User: The target is the Knr4/Smi1-like domain-containing protein from Helicobacter pylori.

Target sequence: METIPTNSELNWEFVEPLNEKALSGLEDQLKMGLSDAFKDFIKRSNYGFSQWRSFMVGNKSYTFKHVLNFNLEGKGLFIDFMKSLKEWLKPEEIIFANDGYGGYYLLNTASGVALFLDTDDGSKHALLHLKMFLKKLESRG

Starting minibinder: MKKKYKIKKGVKEEDYVPRADDIKIMAVFDAVRDATVKGFDDKLKAAGLLSPKQVAYAVWKLRKEFRDLEMELNLFLAKYQ

Here is the predicted structure of the unmutated complex.
């Protein structure tokens, strides 16, 4: 019987532990370098679920729901989303999460900026540099 | 104008009007949801999984399966965007 989380900070539900082979091969798979901040994030949150999380960046409200699955097999694989949405992406952009409603969180691996892609109109909204974005995301509201 | 939640670009107001088939599909979904909850309860009883801890664990596992299903549907949607 798996233990139900007990701490008061944002806990990712249903985390699928990231396989070491998948993690060690990720940069080769992507043909790009990834920051330690990003790699640490997916190690703790891989395929994690947030039942309800809204936050503000400027005057806009954003919903965060799923971290994609960075393992090599299973469901919710980030690579499948990358393939399906490739026409929306610059070469330096990866998808790492979604809002469950056609919105996607991207990392620009060259600038380190997190972005929100709205597939409704293809618009991209710069959010924050990744470290600051993750701090805002994982803090209480 | 009615409140819109995540209406796709290029979908005009008149294109979004619910069709009679859409209303019927929504009613079927509501009925399936209700039957699913009853079926879950019946299955737990049949298996003797009736303690509060057993029920909580079973609900938690079911929520995990729904997360997987939701991600499959999100991927399905992504293929048409």

Reply: All structures and outcomes here are a model's predictions, not experimental measurements.

User: What does the binder replacement I7P do?

Reply: By the model, binding is about as likely as before. The binder's I7 sits in a loop and only grazes target D120, while proline finds no lasting contact, so little seems at stake. The starting design remains the baseline.

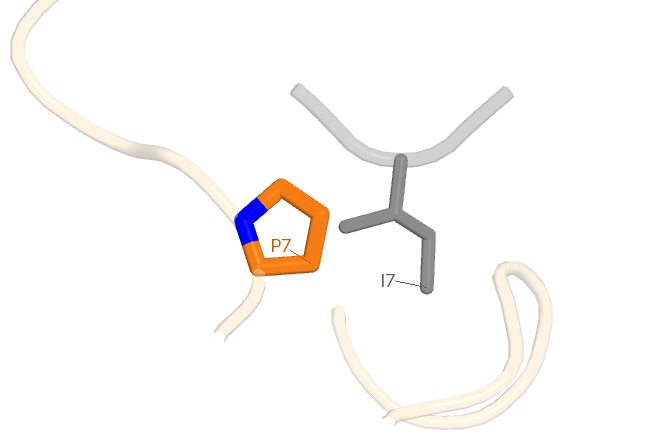
I7P, with the old binder laid onto the new pose, the old side chain gray and the new orange; target residues, blue in close-ups, are too distant to draw here. These views use one predicted model apiece and draw its polar contacts as dashes; some don't hold up in repeat predictions, and the text doesn't count them.

User: What about K9R+Y57L+Q81W?

Reply: This design is far more likely to bind, by the model, and becomes the baseline. At the binder's tail, Q81 touches target L85 and hydrogen-bonds to T119, whereas W81 lays its large ring against target G102, Y104 and T119. Loop position 9 trades a faint touch on target D120 for a backbone hydrogen bond to E87. In helix 2, Y57 rests on target M1, while L57 just brushes T3. Binder K6 and K8 also gain contacts along the target helix bearing S84, E87 and W88. This step alone cannot apportion the credit.

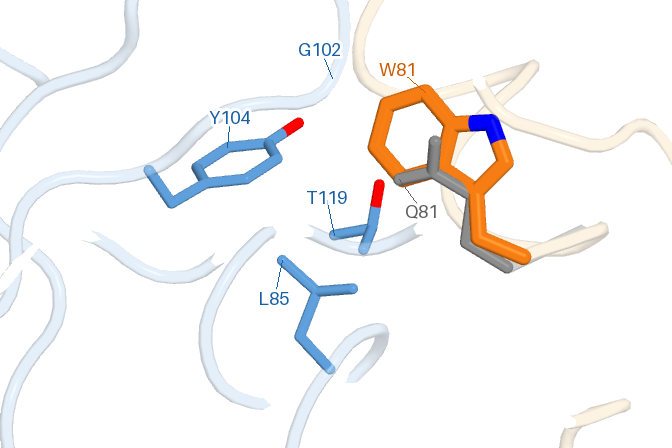
Q81W with target L85, G102, Y104 and T119.

User: And L57Y on its own?

Reply: The model makes binding far less likely. It cannot place this binder with confidence, so there are no new contacts to compare with leucine's light touch on target T3. The reversal suggests that leucine matters in this design, perhaps because the larger ring is hard to accommodate in this pose. L57 stays.

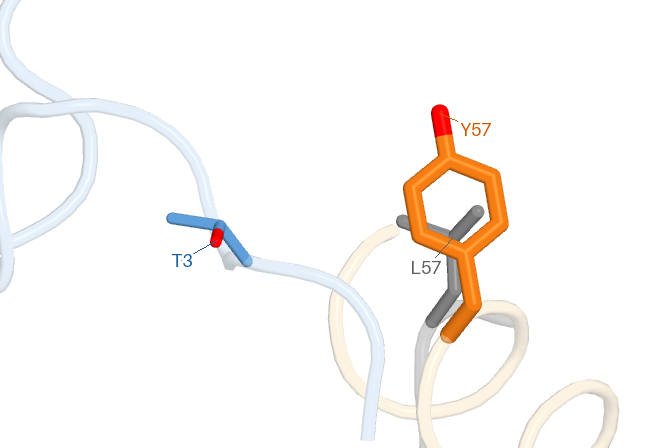
L57Y with target T3.

User: How does Y5R+M26K+W81Q fare?

Reply: It is far less likely to bind, by the model, and is dropped. Binder Y5, in a loop, loses its contact with target D120, and M26, in helix 1, loses target Y101; neither charged substitute finds a steady partner. Q81 returns to target L85 and T119. The pose shifts, and although binder A78 reaches target F81, K6 and K8 let go of the target helix. Lost nonpolar contact may contribute, but no single replacement can be blamed.

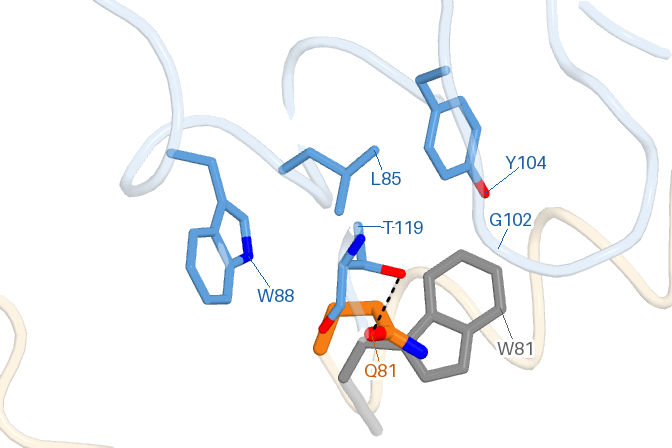
W81Q with target L85, W88, G102, Y104 and T119.

User: What happens with R9K?

Reply: The predicted chance of binding hardly moves. Both residues hydrogen-bond to target E87 through their own backbone, which plausibly makes the two side chains interchangeable. The baseline keeps R9.

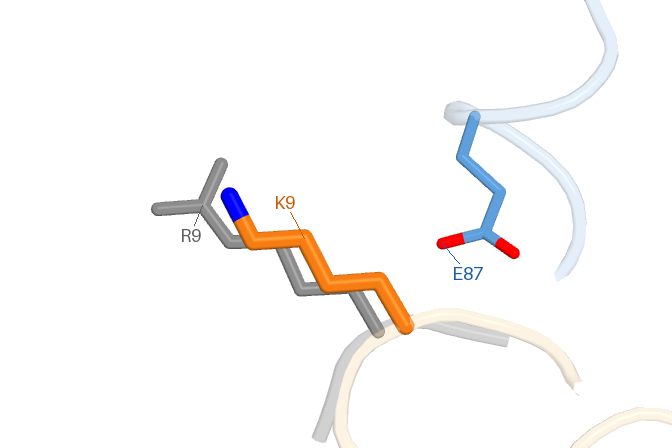
R9K with target E87.

User: What does D30R do in helix 1?

Reply: Binding becomes less likely, by the model. Binder D30 forms a salt bridge with target K65 and a hydrogen bond with Y101. Arginine still bonds to Y101 and reaches the backbone of target G100, but the salt bridge is gone, and binder R19 and R67 rearrange their contacts. A positive charge near the target's lysine may be the problem. D30 stays.

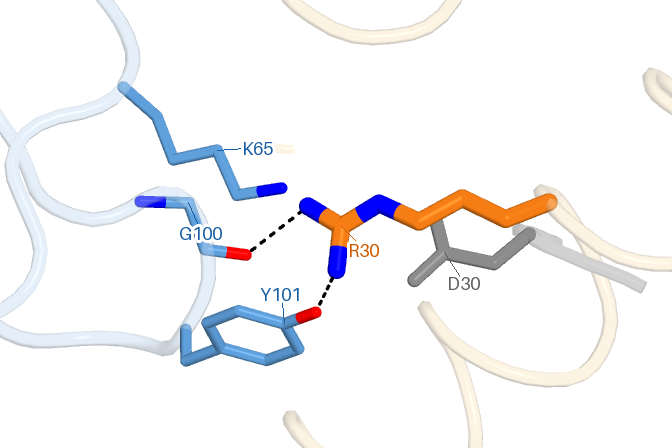
D30R with target K65, G100 and Y101.

User: And D22S, in the same helix?

Reply: The model finds this design more likely to bind, making it the new baseline. Aspartate hydrogen-bonds to the backbone of target G102, while serine sits against Y101. Binder Y16 gains a hydrogen bond to target D120, R19 moves from target D118 to Y101, and L57 reaches target I4, although binder M26 and D30 lose contacts with Y101. A small, uncharged residue may let the helix settle better beside that aromatic ring.

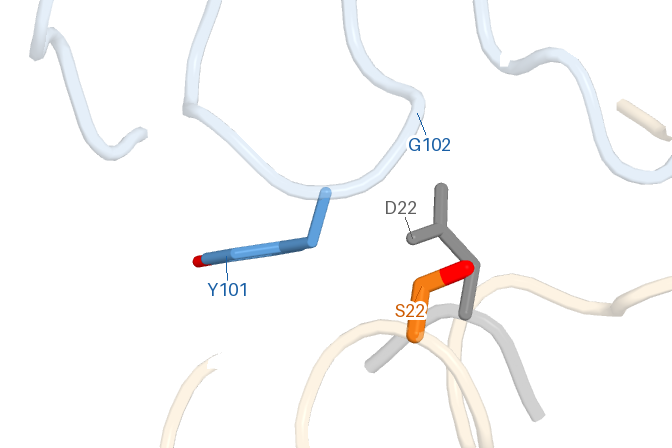
D22S with target Y101 and G102.

User: What does L57Y do on this baseline?

Reply: This time the modelled likelihood of binding is essentially unchanged. Leucine touches target E2 and I4. Tyrosine keeps both, adds T3 and hydrogen-bonds to E2, while binder K61 loses its salt bridge to E2. The earlier penalty therefore seems to depend on the rest of the binder, which now carries S22. L57 is retained.

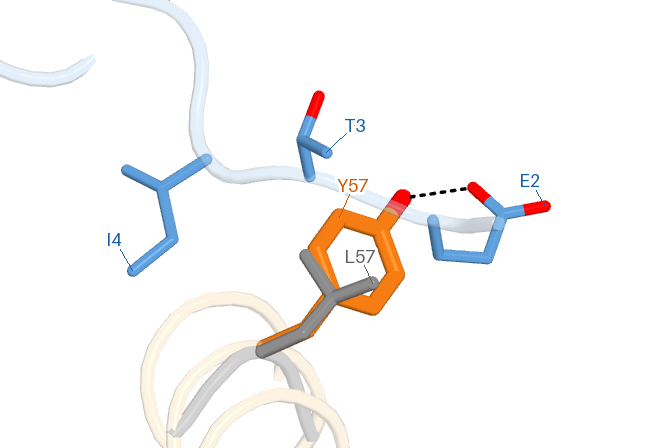
L57Y with target E2, T3 and I4.

User: How about R63K, in helix 2?

Reply: It is about as likely to bind as the baseline, by the model. Arginine forms a salt bridge with target E13 and leans on F14, whereas lysine merely skims F14. The bridge from binder K64 to target E16 also goes. These charge pairs may add little, as is common where water competes for them. R63 stays.

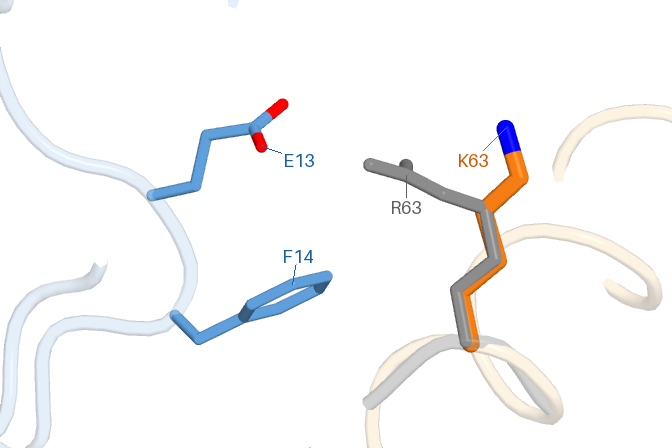
R63K with target E13 and F14.

User: What comes of S22Y?

Reply: The design is predicted to be less likely to bind, so S22 remains. Tyrosine covers target G102 as well as Y101, and binder M26 and D30 regain their contacts with Y101. However, the contacts that binder Y16, R19 and L57 gain with serine all disappear. Both aspartate and tyrosine do worse than serine, which suggests that small size is what helps here.

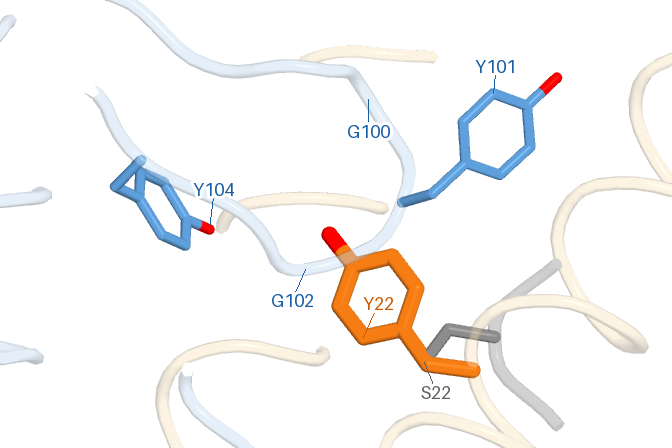
S22Y with target G100, Y101, G102 and Y104.

User: And D30Y?

Reply: The model sees no real change in the chance of binding. In this baseline, D30 only grazes target K65. Tyrosine hydrogen-bonds to that lysine and lies against target Y101, which gains binder M26 as a neighbour and loses R19. Position 30 apparently tolerates bulk, consistent with charge being arginine's drawback, though the baselines differ. D30 is kept.

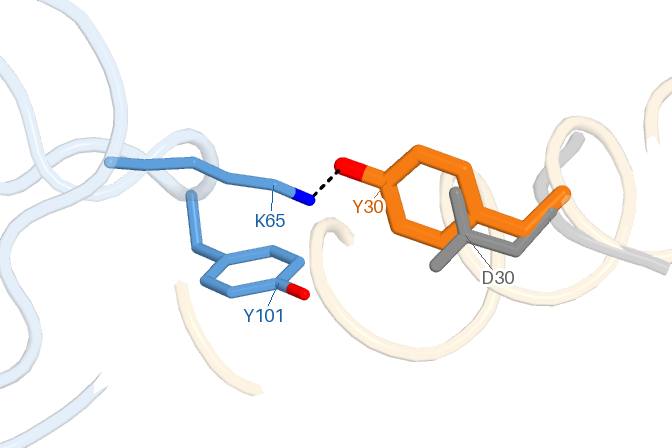
D30Y with target K65 and Y101.

User: What does W81Q do by itself?

Reply: Binding is more likely, by the model, and this becomes the baseline. The tail gives up tryptophan's contacts with target Y101, G102, Y104 and T119, and glutamine's backbone hydrogen-bonds to target W88. Binder A78 exchanges a backbone hydrogen bond to target S84 for contact with L85. The end of helix 2 may sit more comfortably without the bulky ring. The result also cautions against attributing either earlier combined step to position 81.

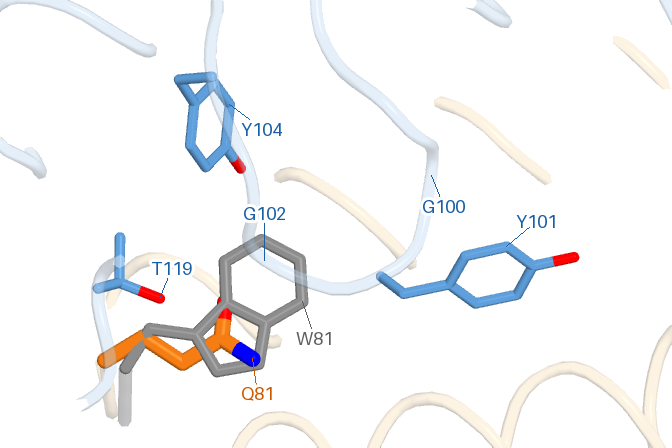
W81Q with target G100, Y101, G102, Y104 and T119.

User: What about R19A, in helix 1?

Reply: That leaves the design less likely to bind, according to the model. Arginine makes a salt bridge with target D99, hydrogen-bonds to the backbone of Y101 and lies along G102 and D120. Alanine keeps only the D120 contacts, including the backbone hydrogen bond. Binder D30 regains its bond to target Y101, but that apparently cannot make up for arginine's reach and charge. R19 stays.

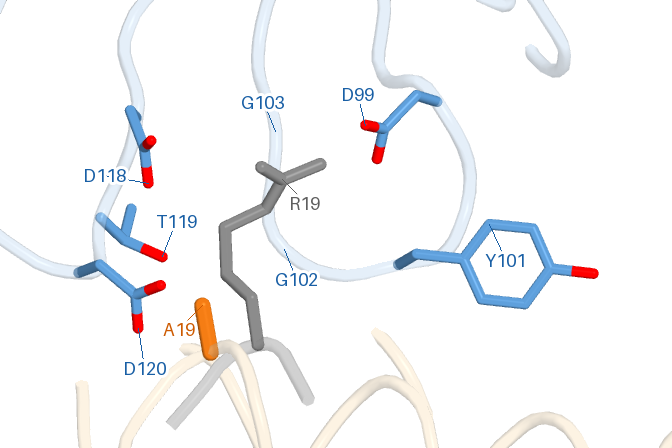
R19A with target D99, Y101, G102, D120 and their neighbours.

User: How does R63Y compare?

Reply: Predicted binding is neither more nor less likely. Tyrosine keeps the contact with target F14 but gives up the salt bridge to E13, again suggesting that the bridge is dispensable. Binder L57 and W60 lose contacts near the target's N-terminus, while binder R67 and Q81 gain them at target G48 and T119, respectively. The baseline stands.

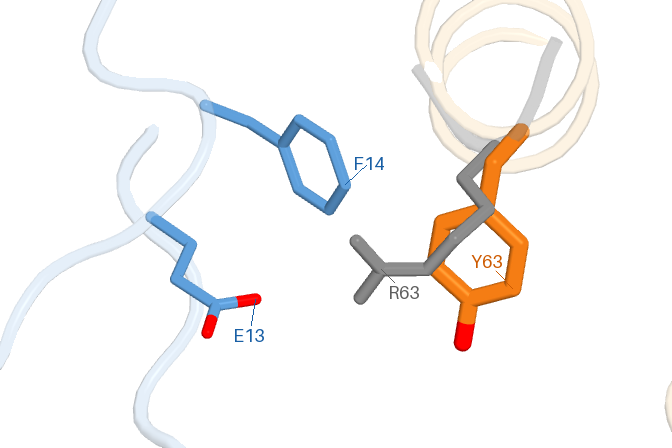
R63Y with target E13 and F14.

User: And R9K on the current baseline?

Reply: By the model, the two are about equally likely to bind. The backbone hydrogen bond to target E87 fades to a light touch, while binder Y16 bonds to the backbone of target D120 and Q81 meets target T119. Either positive residue seems acceptable, and R9 is kept.

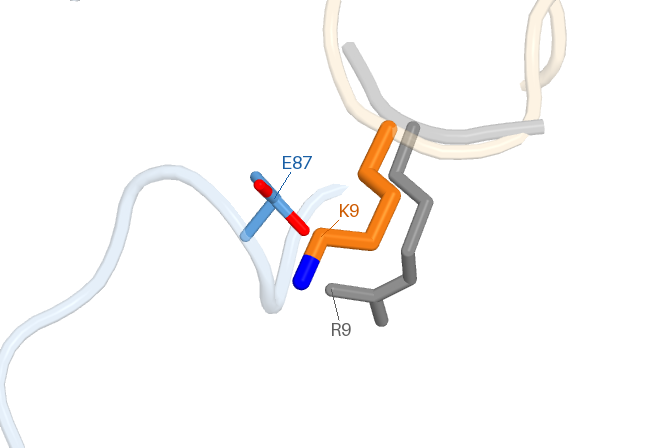
R9K with target E87.

User: What does P18T do?

Reply: It leaves the modelled chance of binding level. In this loop just before helix 1, proline and threonine both make only glancing contact with target D120. Binder Y16 gains hydrogen bonds to the backbone of target T119 and D120, and Q81 reaches T119, while binder E70 loses its bond to target H66. These shifts may offset one another, and P18 stays.

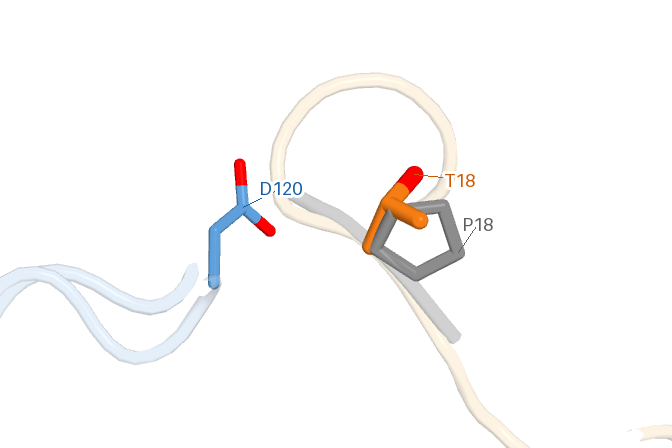
P18T with target D120.

User: Which design is best overall?

Reply: It is the starting binder with K9R+D22S+Y57L, position 81 having returned to glutamine. By the model, it is far more likely to bind than the start, and its interface is predicted with confidence.

Final sequence: MKKKYKIKRGVKEEDYVPRADSIKIMAVFDAVRDATVKGFDDKLKAAGLLSPKQVALAVWKLRKEFRDLEMELNLFLAKYQ

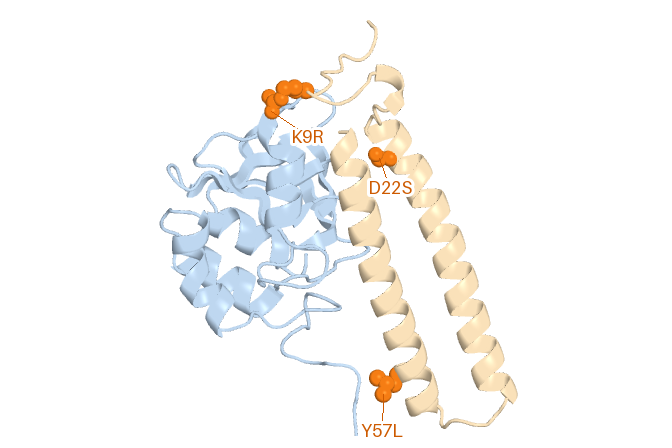
The final complex, with the target pale blue, the binder pale orange and side chains that differ from the start as orange spheres.

User: What does this target want from a binder?

Reply: The predictions favor two helices and a loop working together. Helix 2 supplies large side chains, with W60 and R67 against target F14 and the nonpolar M71 and L75 against target F81, while the acidic E70 pairs with target K65. The binder's K3, Y5, K6 and K8 meet the target around D120, E87 and W88. None of these positions is varied alone, so their importance is inferred from contacts.

The clearest preferences lie in helix 1, facing the target loop from D99 to G102. The predictions favor a long, positive arginine at 19 and a small serine at 22, and disfavor alanine at 19, aspartate or tyrosine at 22, and arginine at 30. Leucine is the safer choice at 57, and with S22 present, glutamine is preferred to tryptophan at 81. Positions 7, 9, 18 and 63 tolerate the replacements tried. Avoid adding bulk just to touch more of the target: at 22 and 81, the smaller residue touches less and is predicted to make binding more likely.